Researcher: The site on this DUF6883 domain-containing protein from Methylobacterium offers strand edges, with backbone groups that need hydrogen-bond partners, beside aromatic and aliphatic side chains that need cover from water. How does a 70-residue minibinder serve both?

The target sequence is MLPYISWPAGFDIAPLKVTGYLLNVQGRSPGKAQWWIGQGFSVSNPDELIDALFGHTSAMNFQGISIPQPYWGHALIFEGPIRTPNGPTPFVRTVWQVDYGTPMGMAGIAKMVTAHRI

The starting binder is MRKREYRVAGGGLAIFKENDRPDVLPVLLLIEPDGEIYIIIAERNEEIEELLSEPPFEVAGKRIELTPID

The two are predicted to dock like this:
Amino acid sequence: MLPYISWPAGFDIAPLKVTGYLLNVQGRSPGKAQWWIGQGFSVSNPDELIDALFGHTSAMNFQGISIPQPYWGHALIFEGPIRTPNGPTPFVRTVWQVDYGTPMGMAGIAKMVTAHRI
Amino acid sequence: MRKREYRVAGGGLAIFKENDRPDVLPVLLLIEPDGEIYIIIAERNEEIEELLSEPPFEVAGKRIELTPID
């Protein structure tokens, strides 16, 4: 029989992923950060992007699972519209890592890796 | 867009997400009527197609019977 996993017990976003990466124009991906800020998000209200990213993790946006990797497991890939402060709902991809060693059939916590326009 | 949908006997939805990218595995997303969601994982689309073409199958001790949504 094919392997399976349960839908994550929860999704988690490290605050530094938002303020230090996605909204940081002096970080490792300035163009990505400029795009998110252009949608109306701000480091002064990071919860607005955090809430939008959690809302993106619906089963309807779920696209698949990355090829599992040793020592860090696999990622869940979501693609679809995301709410923005400016009103439009542009399409983005969000990627969430489930830790290596989560037993098959058990729910894990999916931790955000990245989010970008598509 | 590479997905196919199925009704789950007893209520619910299954969605076959075909692999159309080299770094994403094909999955069968199974949404049970009680709110449980399972992700069945394959290496190739054909493995899920075989699962879908066979008599009812089992996930987490539950018997799953699907019919295509036309």

Modeller: It pairs backbone with backbone. The binder's fourth strand runs along the target's Pro3, Ile5 and Trp7, while a binder loop hydrogen-bonds to the target's Ile65 and Ile67. All structures and outcomes here are computed, and none has been confirmed by experiment. Each design is compared with the parent sequence, meaning the best so far, and substitutions always refer to the binder.

Researcher: What does Asp23Val do in that loop?

Modeller: It is predicted to weaken binding greatly. Asp23 makes a backbone hydrogen bond with the target's Ile67, but with valine no reliable complex emerges. Valine has the same backbone groups, so the lost polarity or a change in loop shape may be responsible.

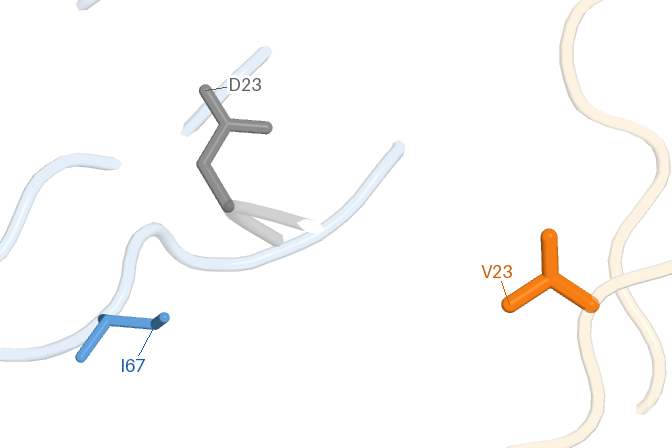
Asp23Val near the target's Ile67, overlaid on the parent pose, with the old side chain gray, the new one orange and target residues blue. Throughout, dashed lines are the polar contacts of just the one model drawn; the discussion ignores those that don't recur across predictions.

Researcher: What about Leu13Val, in the second strand, with Arg21Glu in the loop?

Modeller: The pair is predicted to be tolerated, and the parent sequence stays. Neither residue at 13 keeps a steady hold on the target. Arg21 forms a salt bridge with the target's Glu79 but sits near its like-charged Arg93. Glu21 reverses those relationships, so either charge plausibly meets both attraction and repulsion.

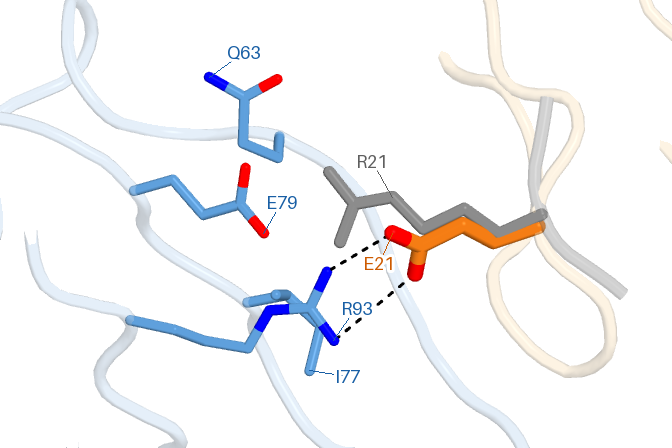
Arg21Glu with the target's Gln63, Ile77, Glu79 and Arg93.

Researcher: And Ile40Lys, in the fourth strand?

Modeller: That is a large predicted loss. Ile40 rests against the target's Leu2, whereas the lysine design has no dependable binding pose. A charged, flexible side chain probably covers leucine poorly and may support the strand less well.

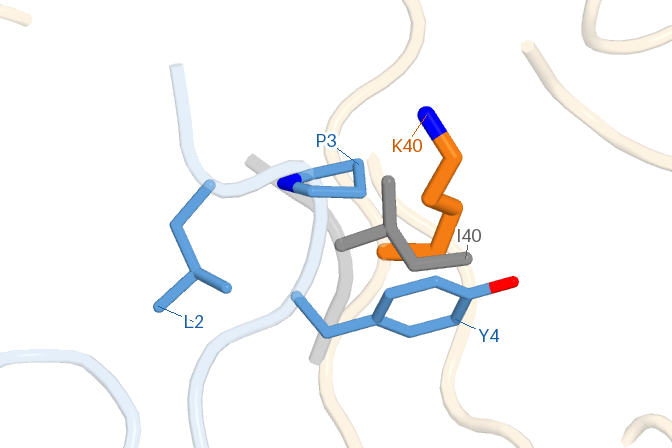
Ile40Lys with the target's Leu2, Pro3 and Tyr4.

Researcher: How does Val24Ala fare in the loop?

Modeller: It is predicted to be harmless, though no improvement. Val24 lies against the target's Gly64, and alanine gives up that contact. Elsewhere, binder Ile41 reaches the target's Ile67 and binder Ile39 leaves the target's Ile5. The valine contact seems dispensable.

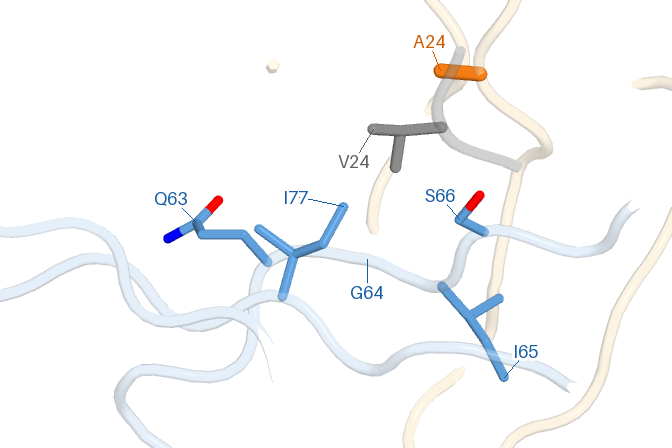
Val24Ala with the target's Gln63, Gly64, Ile65, Ser66 and Ile77.

Researcher: What happens with Asp23Leu?

Modeller: It is predicted to be severely damaging. As with valine, the pose that joins Asp23 to the backbone of the target's Ile67 gives way to an uncertain one. Leucine does not branch next to the backbone as valine does, so their shared hydrophobicity, or the missing carboxylate, is the likelier cause.

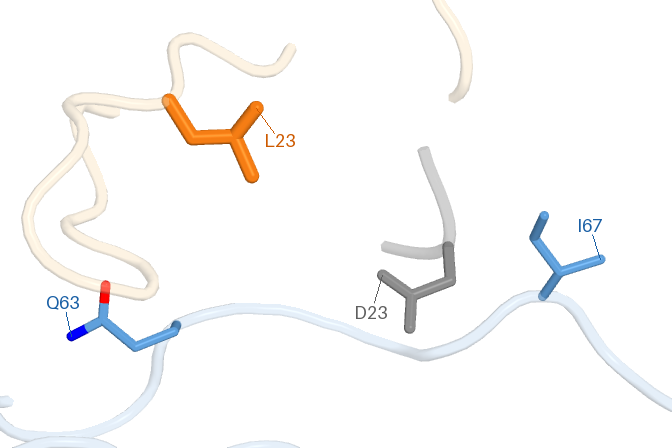
Asp23Leu overlaid on the parent pose, with the target's Gln63 and Ile67.

Researcher: What does Ile39His do in the fourth strand?

Modeller: It is predicted to weaken binding sharply. Ile39 pairs its backbone with the target's Ile5 and nestles among that residue, Trp7, Phe62 and Ile65. With histidine, the binder cannot be placed with confidence. A flat, polar ring would presumably fit this greasy cluster badly and leave its nitrogens short of partners.

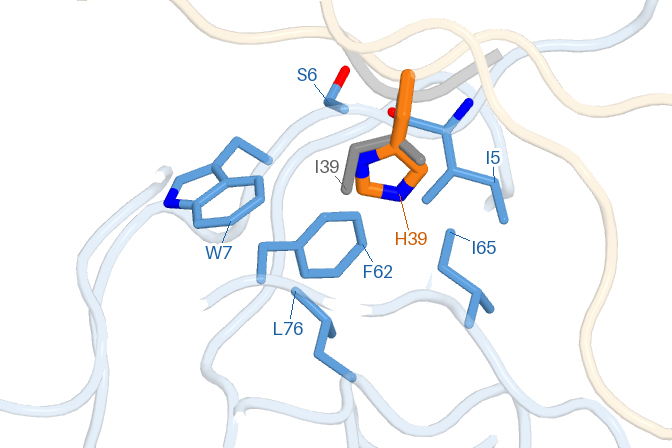
Ile39His with the target's Ile5, Trp7, Phe62, Ile65 and Leu76.

Researcher: And Leu29Ile, in the third strand, together with Ile39Val?

Modeller: The combination is predicted to be harmful. Leu29 touches the target's Trp7, Ala59 and Phe62, while isoleucine keeps only Phe62. Val39 retains the backbone bond and neighbours of Ile39, with less bulk. Looser packing is a reasonable explanation, but this design cannot divide the blame.

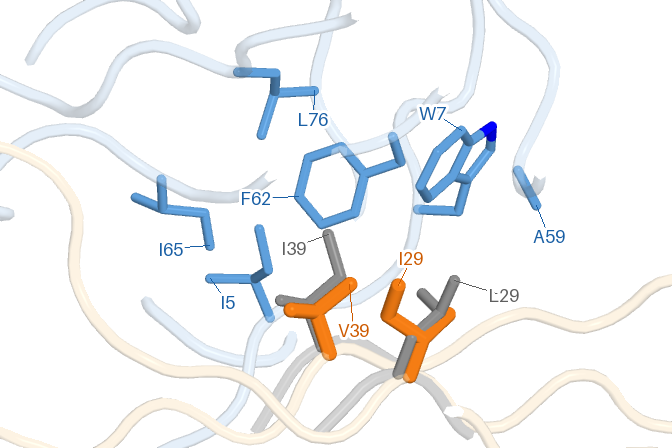
Ile39Val and Leu29Ile with the target's Ile5, Trp7, Ala59, Phe62 and Ile65.

Researcher: What about Lys17Ile, in the second strand?

Modeller: It is predicted to strengthen binding, and this design becomes the parent sequence. Lys17 donates a hydrogen bond to the backbone of the target's Phe62, whereas Ile17 lies against Phe62 and Gln63. Binder Lys3 now bonds to the backbone at the target's Met60 and Phe62, and binder Met1 meets Gln63. The interface appears to gain nonpolar cover while another lysine takes over the polar role.

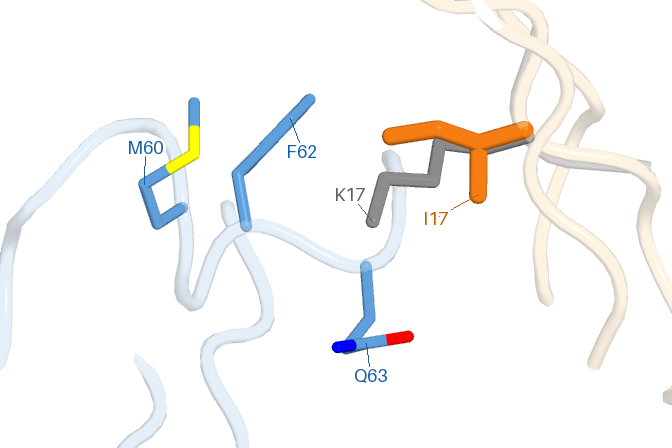
Lys17Ile with the target's Met60, Phe62 and Gln63.

Researcher: How do the loop substitutions Ala42Leu and Ala60Tyr compare?

Modeller: Together they are predicted to be neutral and are not kept. Ala42 sits against the target's Leu2, which Leu42 only grazes, and Tyr60 contacts the target's Tyr4 as alanine does. Nearby, binder Leu51 replaces Glu47 against Leu2. The extra bulk seems to rearrange contacts without improving the fit.

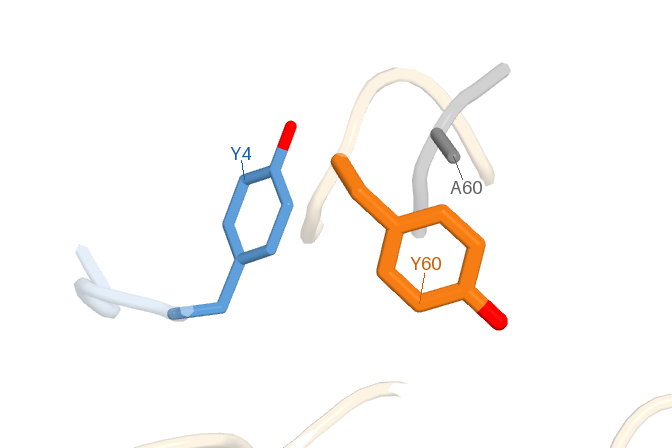
Ala60Tyr with the target's Tyr4.

Researcher: What follows from Lys3Phe, in the first strand, with Leu25Pro in the loop?

Modeller: A predicted loss. Phe3 leans on the target's Gln63 but cannot make lysine's hydrogen bonds to Met60 and Phe62. Leu25 pairs with the backbone of the target's Ile65 and covers Ile67. Proline, lacking an amide hydrogen, merely rests against Ile65. Either loss of hydrogen bonding could account for the result.

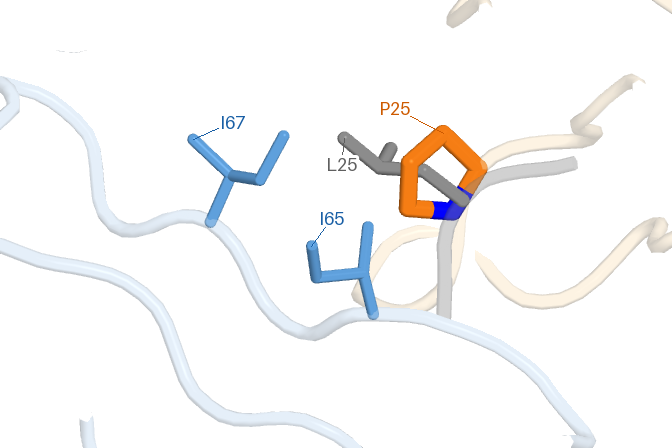
Leu25Pro with the target's Ile65 and Ile67.

Researcher: And Asp23Glu?

Modeller: It is predicted to be tolerated, leaving the parent sequence in place. In this parent, the backbone of Asp23 bonds to the target's Ser66, while that of Glu23 pairs with Ile67. Set beside valine and leucine, this suggests that the loop needs an acidic, or at least polar, residue here.

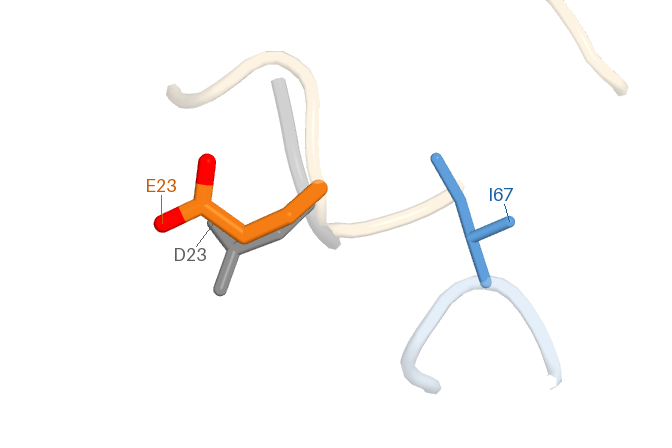
Asp23Glu with the target's Ile67.

Researcher: What about Val27Leu and Ile37Arg, in the third and fourth strands?

Modeller: They are predicted to weaken binding as a pair. Position 27 shifts from the target's Ile65 to Phe62 and Gly64, and binder Leu29 loses Phe62. Arg37 preserves isoleucine's backbone bond and packing with the target's Trp7. Leucine may crowd its neighbour, or the charge may suit this nonpolar patch poorly, and the two effects are not separated.

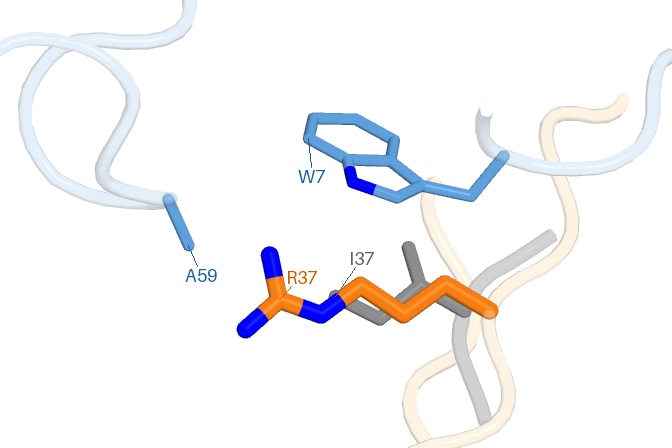
Ile37Arg with the target's Trp7 and Ala59.

Researcher: What does Glu58Ala do in the fifth strand?

Modeller: Its predicted effect is negligible, so it is not carried forward. Glutamate and alanine both just brush the target's Met1, suggesting that this side chain contributes little directly.

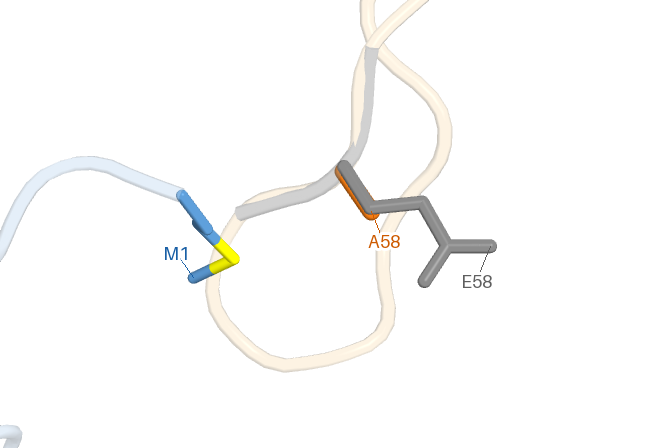
Glu58Ala with the target's Met1.

Researcher: And Ile41Met, in the fourth strand, with Glu47Asp in the first helix?

Modeller: These are predicted to be harmless but bring no gain. Met41 keeps the backbone bond to the target's Pro3 and extends its contacts beyond Ile5 to Pro3, Tyr4, Ile65 and His74. The shorter Asp47 nearly loses the target's Leu2, which binder Leu51 picks up. The changes may offset each other, or methionine's wider reach may simply add little.

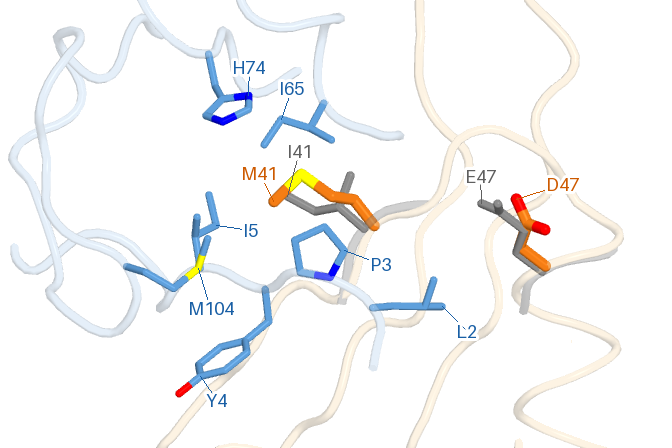
Ile41Met and Glu47Asp with the target's Leu2, Pro3, Tyr4, Ile5, Ile65 and His74.

Researcher: What does Leu29Ile do alone?

Modeller: It is predicted to be damaging. Leucine spans the target's Trp7 and Phe62, and isoleucine again reaches only Phe62. The two are isomers, so shape is the likely issue, with leucine branching farther from the backbone. This substitution could therefore explain the earlier predicted loss alongside Ile39Val.

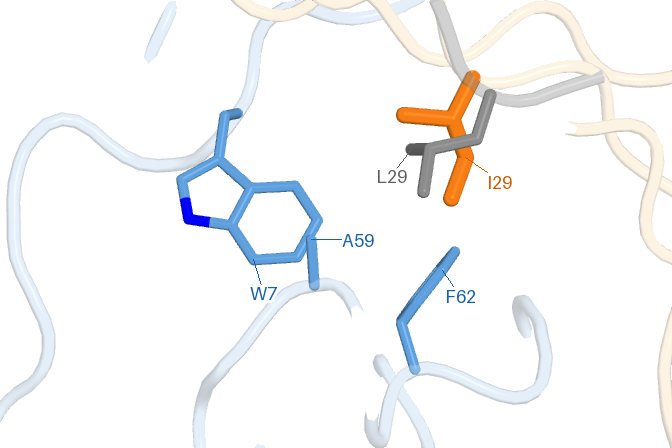
Leu29Ile with the target's Trp7, Ala59 and Phe62.

Researcher: How about Glu47Asn with Glu58Gln?

Modeller: That design shows a large predicted loss. Asn47 lets go of the target's Leu2, and Gln58 only skims the target's Met1 and Leu2. Binder Leu51 and Phe57 take up Leu2 as Ala42 leaves it, and binder Lys3 loses its bond to the target's Phe62. These shifts do not readily explain so large an effect. Since Asp47 and Ala58 are accommodated in other designs, losing the charge at 47, or both charges together, might matter.

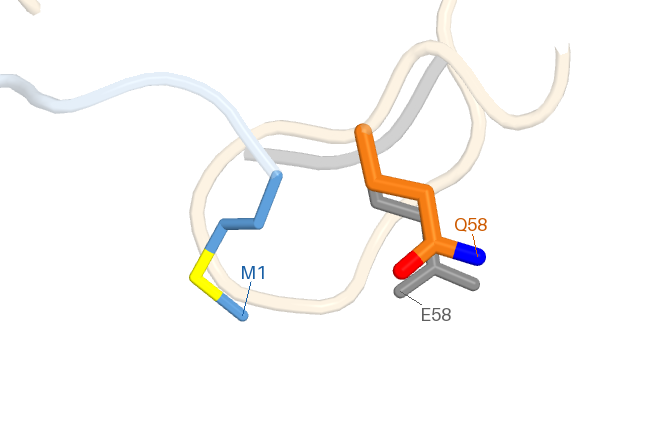
Glu58Gln with the target's Met1.

Researcher: What about Met1Ser, at the binder's amino terminus, with Val59Leu in the fifth strand?

Modeller: The pair is predicted to be advantageous and enters the parent sequence. Ser1 largely gives up methionine's contact with the target's Gln63. Leu59 keeps valine's contact with the target's Tyr4 and also reaches the target's Met1. That added nonpolar cover is a plausible source of the predicted gain, though neither substitution appears alone.

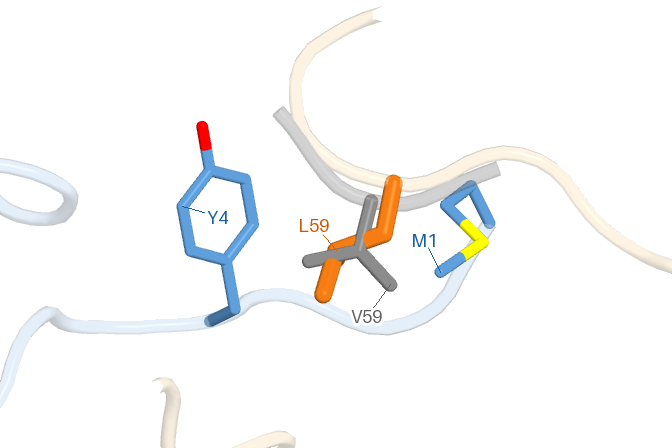
Val59Leu with the target's Met1 and Tyr4.

Researcher: And Asp23Glu with Val24Ile?

Modeller: They are predicted to be very harmful. Asp23 bonds to the target's Ser66 and Val24 touches Gly64, but neither replacement holds a steady contact. Binder Ile41 also loses the target's Ile65. Glu23 alone is tolerated in an earlier parent, so the bulkier Ile24 may dislodge the loop, although the combination or the changed parent could be responsible.

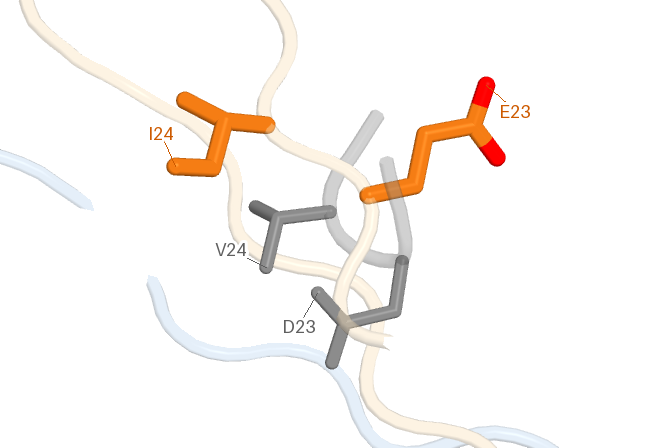
Val24Ile and Asp23Glu, with the parent binder overlaid on the new pose and no target residue near enough to draw.

Researcher: Which design is best overall?

Modeller: The one carrying Met1Ser, Lys17Ile and Val59Leu. It has a confidently modelled interface and is predicted to bind far better than the starting binder.

Its sequence is SRKREYRVAGGGLAIFIENDRPDVLPVLLLIEPDGEIYIIIAERNEEIEELLSEPPFELAGKRIELTPID

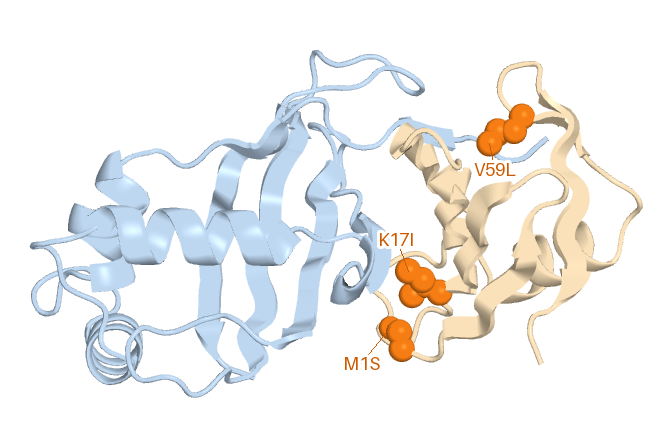
The final complex, with the target pale blue, the binder pale orange and the side chains that differ from the start as orange spheres.

Researcher: What does this target want from a binder?

Modeller: The predictions favor backbone pairing supported by well-fitted aliphatic side chains. Binder Ile37, Ile39 and Ile41 pair with the target's Trp7, Ile5 and Pro3, and binder Leu25 with its Ile65. Around the target's Trp7 and Phe62, they favor leucine at binder position 29 and isoleucine at 17 and 39, with Lys3 bonding to the nearby target backbone. Binder Ile40 covers the target's Leu2, and Leu59, favored together with Ser1, covers its Met1 and Tyr4. The binder's loop does best with an acidic residue at 23 and a small one at 24, while 21 appears to accept either charge.

They disfavor hydrophobic residues at 23, histidine at 39, lysine at 40 and isoleucine at 29. On the evidence of paired substitutions only, they also argue against proline at 25 with phenylalanine at 3, leucine at 27 with arginine at 37, lengthening both 23 and 24, and neutralizing both 47 and 58.